# Editing a minibinder against a hemerythrin-like protein

The target is a hemerythrin-like domain-containing protein from Planctomycetota, or possibly one domain of it.

Target sequence: MNDVPPLFTRVDISAGSAGPPARSSPAGDLSETNRLLQEMVAQQRRSCDLLTELLAQVSLQQRQRAAELKTWKEANPELATSCRRAAESLSKVHTEFLASIAQEAAENADDFTDSEYALGEFIDRYGPRLAHFNGVLQLFAQLGAPLPPSEASAEG

Starting binder: NPFLAIIAASGGDPKAAFIAFFRYMGQKAFEYAANNPDDDDDEEDFNEYFRRQFKALLSELKKSR

Computed backbone of the complex, before any changes:
């Protein structure tokens, strides 16, 4: 039975072309597969093109916003400095606020587990403040952020 | 569970975990409003999300201590 290793080889070759494919042109089957693959590549390319255009639009909006902020800061240097100082003060207050509500949450954690009313009241009390504080802090931090150092672009 | 990273970063300190959680929720509230500008009840939807996440954190902290 050791002489049957060719059986594996012959059967594998025959099985690779065995069955219904022998009744039709294998080149026809490969041609249809190639056509579908080309269509898939074309669709993938269209998807990548759309994503590239979306990223370009997002990048343009970000650069336009950055240019507007730069123009505003150059026209309003004292106000931008005031916004930076406000952002620094608000960041300290924000940290103290987070520490305070975290202390309250830690002290009352069992109560919040046992009472949906207590949990809901806590969320209603502090949830809007958390969102508002974050928004205001981000705004002042953007307005007060120092302009990046100008590169020596006149040399380059 | 998104709070495993918060709890791990806290080192098991409940106050630190709550600070990280509330900082995270403040950022998510801003992102949620920006991503759902035409949702008339997005404030209530976010409050339900906040409540679920808070309960999950409380449960994980209770398991730790």
């Amino acid at each position: 039975m050791n002489d049957v290793p060719p059986l594996f080889t012959r059967v594998d070759i025959s099985a690779g072309s065995a069955g219904p494919p022998a009744r039709s042109s294998p080149a026809g089957d490969l041609s249809e597969t190639n056509r579908l693959l080309q269509e898939m590549v074309a669709q993938q390319r269209r998807s990548c093109d759309l994503l590239t255009e979306l990223l370009a639009q997002v990048s343009l909006q970000q650069r336009q916003r950055a240019a507007e902020l730069k123009t505003w800061k150059e026209a309003n240097p004292e106000l931008a400095t005031s916004c930076r100082r406000a952002a620094e003060s608000l960041s300290k207050v924000h940290t103290e606020f987070l520490a305070s509500i975290a202390q309250e949450a830690a002290e009352n954690a069992d109560d919040f587990t046992d009472s949906e009313y207590a949990l809901g009241e806590f969320i209603d009390r502090y949830g809007p403040r958390l969102a508002h504080f974050n928004g205001v802090l981000q705004l002042f931090a953007q307005l007060g952020a120092p302009l990046p150092p100008s590169e020596a672009s006149a040399e380059g | 569970n998104p709070f495993l990273a918060i709890i791990a970063a806290s080192g098991g300190d409940p106050k630190a975990a709550f600070i990280a959680f509330f900082r995270y929720m403040g950022q998510k509230a801003f992102e949620y409003a920006a991503n759902n500008p035409d949702d008339d009840d997005d404030e209530e939807d976010f409050n339900e999300y906040f409540r679920r996440q808070f309960k999950a954190l409380l449960s994980e902290l209770k398991k730790s201590r």

Every structure and effect reported here comes from a computed prediction of the interface, not from measurement.

## R23I + G26A

The first mutant, R23I + G26A, was predicted to be very harmful. In the starting design, the first baseline, binder R23 lay against target L98, while G26 grazed target L130, A131 and N134. The mutant could not be placed reliably. An added methyl group may have crowded position 26, but either edit could have been responsible.

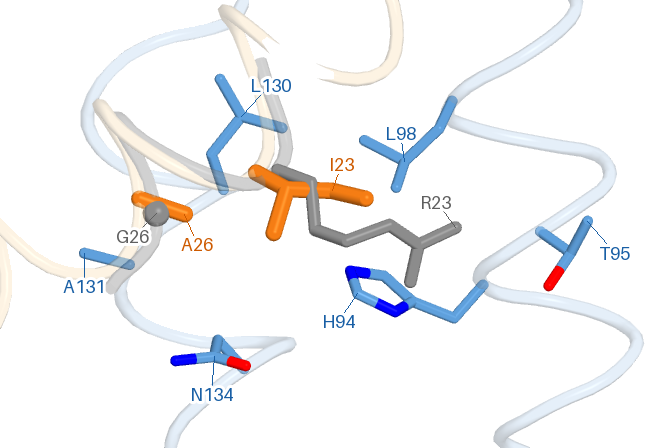
G26A and R23I near target L98, L130, A131 and N134, with old side chains gray, new ones orange and target residues blue. These views use one predicted model apiece and draw its polar contacts as dashes; the discussion ignores those that don't recur across predictions.

## F22I

With F22I, the modelled interaction got much weaker. The phenylalanine, on the binder's second helix, had rested in a hydrophobic patch of target I101, A102, A105, F122 and L130. No dependable pose emerged with isoleucine, which is also hydrophobic but branches next to the backbone and probably suited the space poorly.

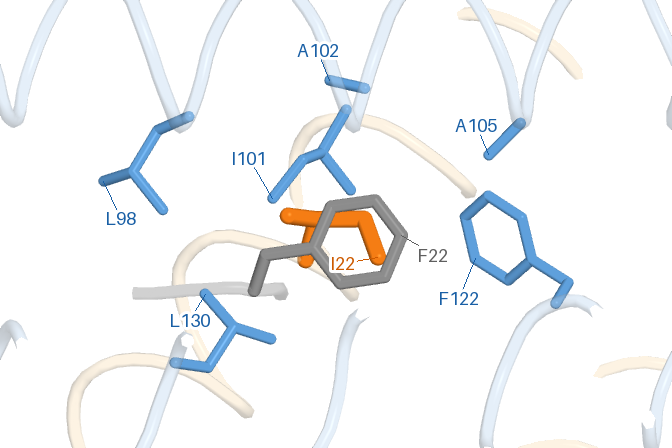
F22I among target I101, A102, A105, F122 and L130.

## K15R + K62Q

K15R + K62Q weakened the modelled interaction. Binder K15 had touched target A99, A102 and Q103 and hydrogen-bonded to Q103; arginine kept only the Q103 packing. On the third helix, Q62 traded a faint contact with target T113 for a hydrogen bond to D110. The losses at 15 may have outweighed that gain, though the edits were not separated.

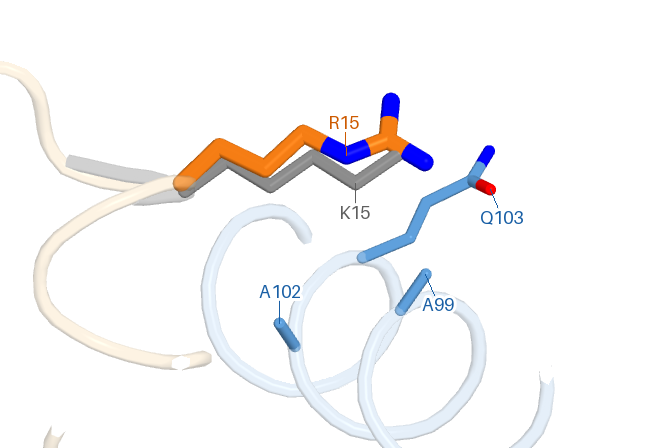
K15R beside target A99, A102 and Q103.

## R23Y

R23Y was predicted to be harmful. Tyrosine kept arginine's contact with target L98 and added H94, so lost packing does not explain the result. The charge or flexibility of arginine may have mattered here.

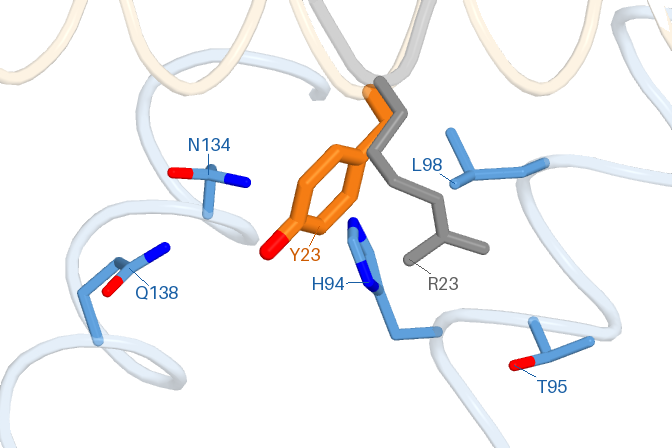
R23Y near target H94 and L98.

## F22W + F54I

The modelled interaction became far weaker with F22W + F54I. Both binder phenylalanines had touched target F122, with F54 also reaching F112, L119 and I123 from the third helix. Enlarging one and shrinking the other left no credible binding pose, and the blame cannot be divided.

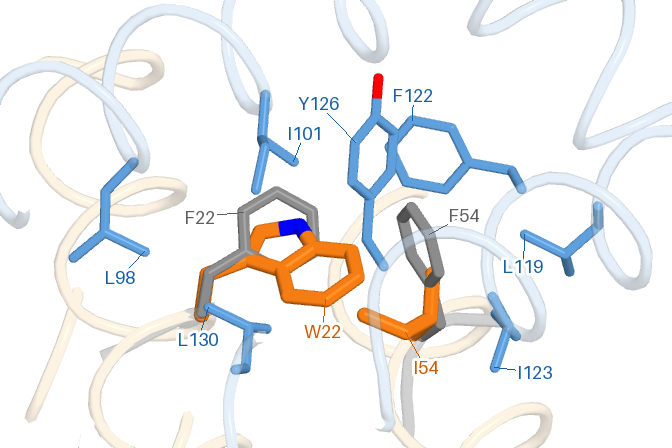
F22W and F54I around target I101, L119, F122, I123 and L130.

## F18E

F18E proved very harmful in the prediction. The binder's ring had covered target A102, A105 and A106, and with glutamate the pose became uncertain. Three alanine methyl groups offer a charge no partner, which likely made burying it costly.

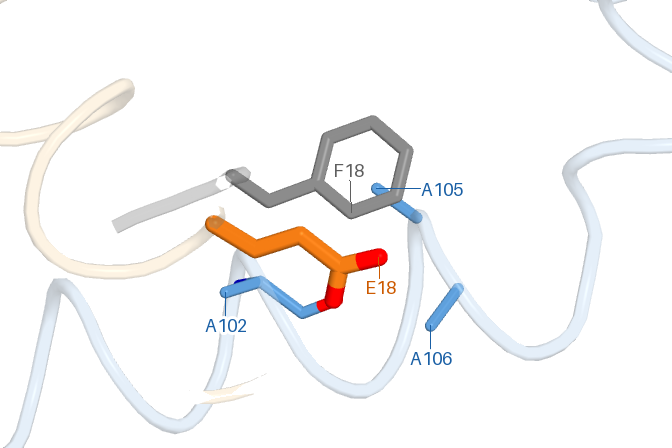
F18E facing target A102, A105 and A106.

## N47K

N47K strengthened the modelled interaction. The asparagine, on the binder's third helix, had made no consistent contact, whereas the longer, positive lysine formed a salt bridge with target D124. Recruiting an unused position to meet that acid probably explained the gain. This mutant became the baseline.

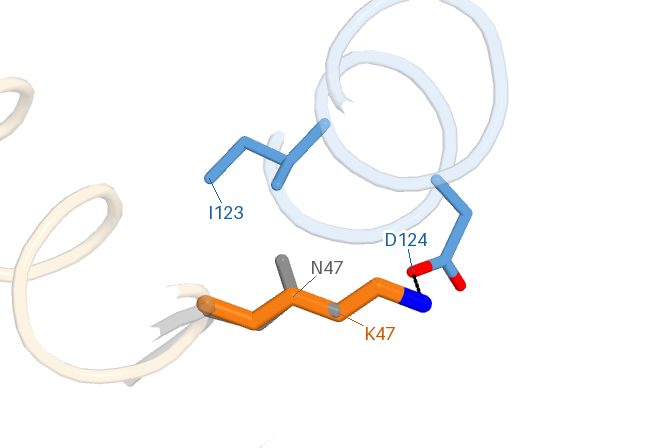
N47K beside target I123 and D124.

## F54M

The prediction rated F54M helpful. Methionine kept the ring's contacts with target F112, L119 and F122 but gave up I123, which binder K47 now touched. Binder I19 also lost contact with target L98. A flexible hydrophobic chain may have settled more easily here than a rigid ring. F54M joined N47K in the baseline.

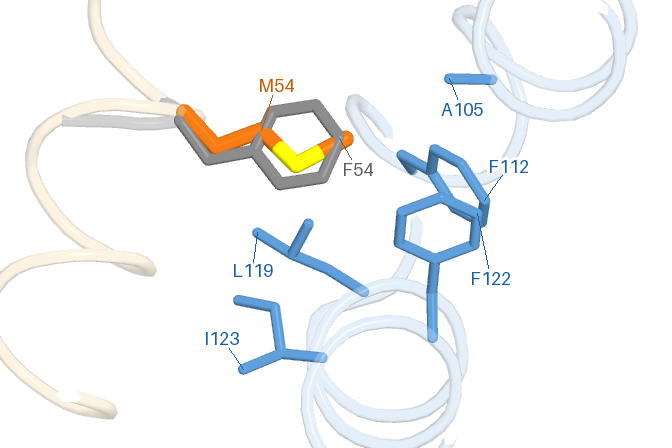
F54M among target F112, L119, F122 and I123.

## F22S + F30V

F22S + F30V left the modelled interaction much weaker, with no trustworthy pose. Binder F22 had met target I101, A102, A105 and F122, and F30 had leaned on Q138. Small, polar serine plausibly left the hydrophobic patch uncovered, although losing the second ring may also have contributed.

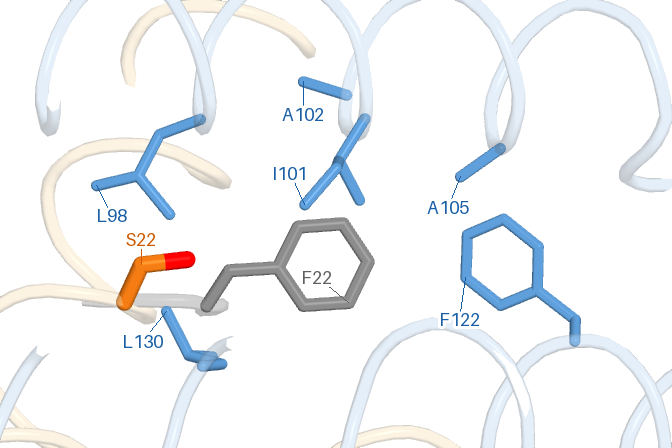
F22S near target I101, A102, A105 and F122.

## F22L

F22L was predicted to be harmless, performing about as well as the baseline, which was kept. Leucine retained target I101 and A102, lost A105 and F122, and reached L130. Elsewhere, binder Q27 hydrogen-bonded to target Q138, and K47 packed against D124. An aromatic ring was evidently optional, and the contrast with isoleucine suggests that shape mattered: leucine branches farther from the backbone and suits helices better.

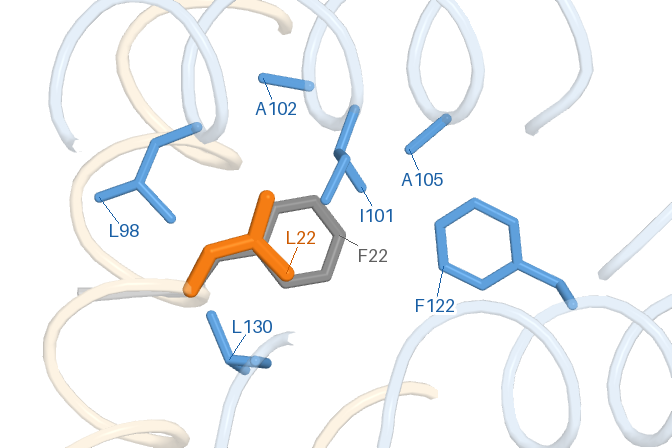
F22L among target I101, A102, A105, F122 and L130.

## R23E + F50E

R23E + F50E sharply weakened the modelled interaction. Binder E23 still touched target L98, but E50 kept only I123 of the I123, G127 and L130 surface that phenylalanine had covered. Binder R51 lost I123, while F18 gained A109 and Q27 bonded to Q138. Acids probably suited these nonpolar spots poorly, though neither edit was tested alone.

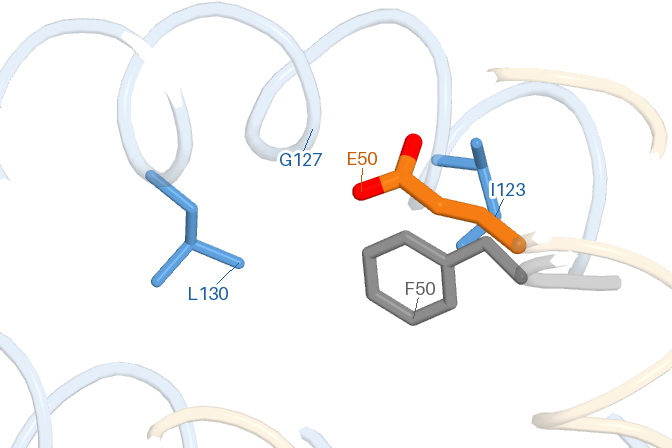
F50E beside target I123, G127 and L130.

## F50Q + R51Y

The prediction for F50Q + R51Y was harmful. Glutamine, like glutamate, touched only target I123. Tyrosine lay against target E116, L119 and G120, but gave up arginine's salt bridge to E116 and its I123 contact. Binder M54 gained I123 and L58 gained L119, while K47 lost I123. The new packing apparently did not make up for the missing ring, the missing charge, or both.

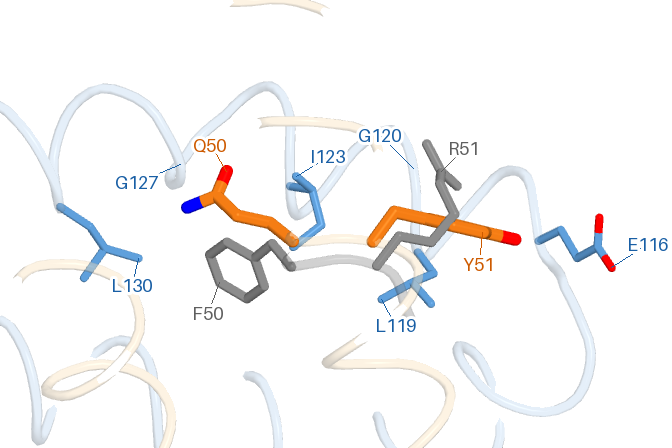
F50Q and R51Y near target E116, L119, G120, I123, G127 and L130.

## F22R

Under F22R, the modelled interaction weakened greatly and no reliable pose remained. Arginine put a charge where the ring had met target I101, A102, A105 and F122. None of those side chains could neutralize it, which likely explained the loss.

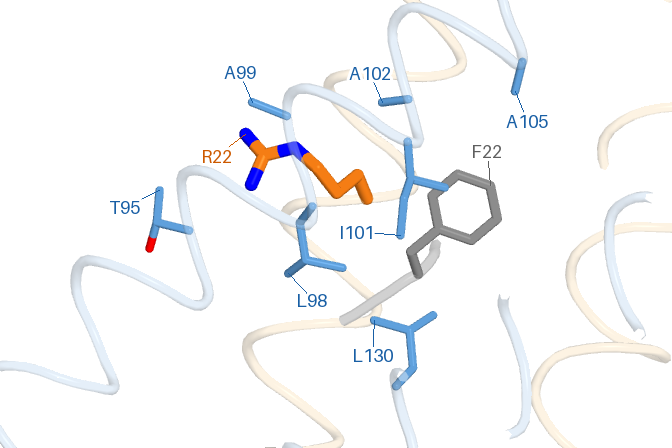
F22R near target I101, A102, A105 and L130.

## L58F

L58F was predicted to be very harmful. Phenylalanine touched the same target residues as leucine, A109 and F112. Farther away, binder K15 lost A102 and Q103, including its hydrogen bond, while I19 gained L98 and K47 packed against D124. The larger ring may have nudged the binder out of its preferred position.

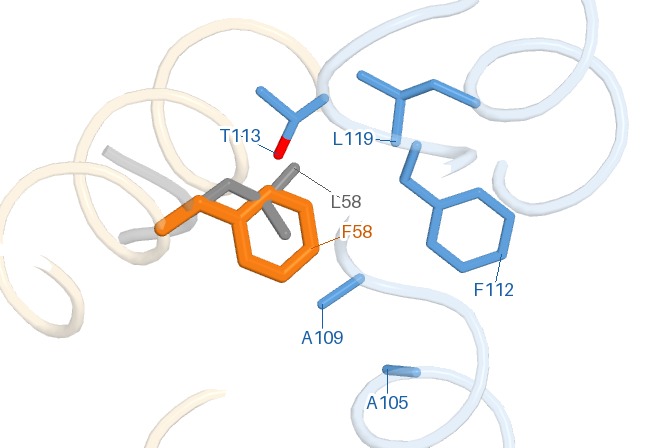
L58F beside target A109 and F112.

## I19M

I19M came out harmless in the prediction, with no clear gain, so the baseline stayed. Isoleucine had touched target A99 and A102; methionine kept A99 and exchanged A102 for T95 and L98. Binder F18 also reached target A109. This stretch of target helix seemed to accept either hydrophobic shape.

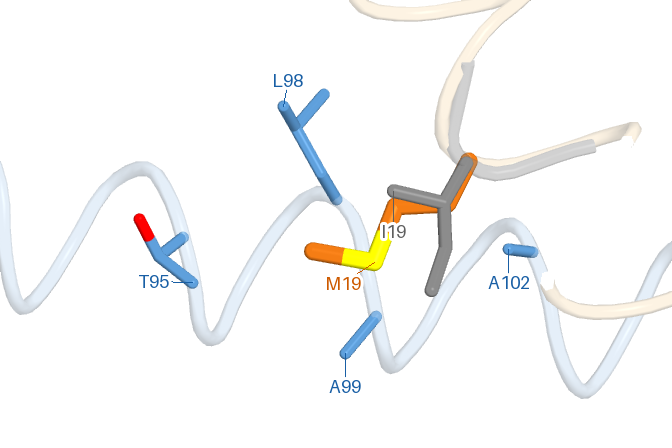
I19M along target T95, L98, A99 and A102.

## I19M + A29G

With I19M + A29G, the modelled interaction got stronger, and both edits entered the baseline. Methionine kept target A99 and A102 and added L98. Glycine only brushed target A131, where alanine had packed, and binder Q27 hydrogen-bonded to Q138. Since I19M alone had changed little, the gain pointed to A29G, by itself or in partnership with M19. Removing a methyl group may have let the helix settle better.

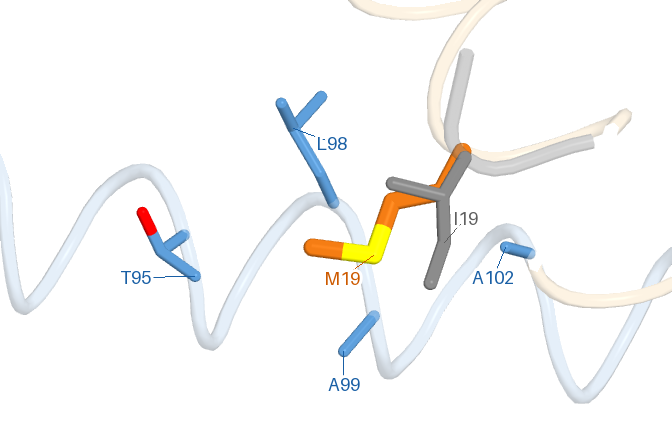
I19M near target L98, A99 and A102.

## What this target wants

The best design carried I19M + A29G + N47K + F54M, and its modelled interaction was far stronger than at the start, with a confidently predicted interface.

Final binder: NPFLAIIAASGGDPKAAFMAFFRYMGQKGFEYAANNPDDDDDEEDFKEYFRRQMKALLSELKKSR

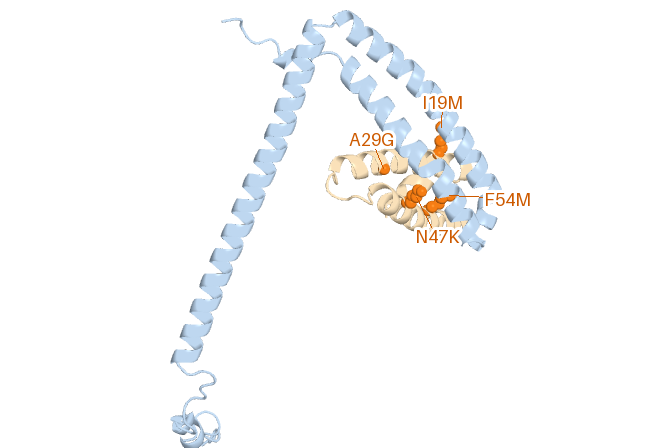
The final complex, with the target pale blue, the binder pale orange and side chains that differ from the start as orange spheres.

The predictions favor a hydrophobic core spread over two binder helices. On one, F18 covers the target's alanines, phenylalanine or leucine at 22 sits against I101 and A102, and M19 reaches L98. On the other, F50 covers target I123, G127 and L130, methionine suits position 54 beside F112, L119 and F122, and L58 meets A109 and F112.

Around that core, they favor positive binder residues facing the target's acids: K47 with D124, R51 and K55 with E116, and R65 with D110. Only K47's contribution was isolated. They also favor keeping K15 and R23 and, more tentatively, glycine at 26 and 29, near target A131.

The predictions argue against charge at binder positions 18 and 22, isoleucine at 22, and a ring replacing R23 or L58. Polar residues at 50 also fared poorly, though only alongside other edits. Here, a well-fitting shape appeared to matter more than added bulk.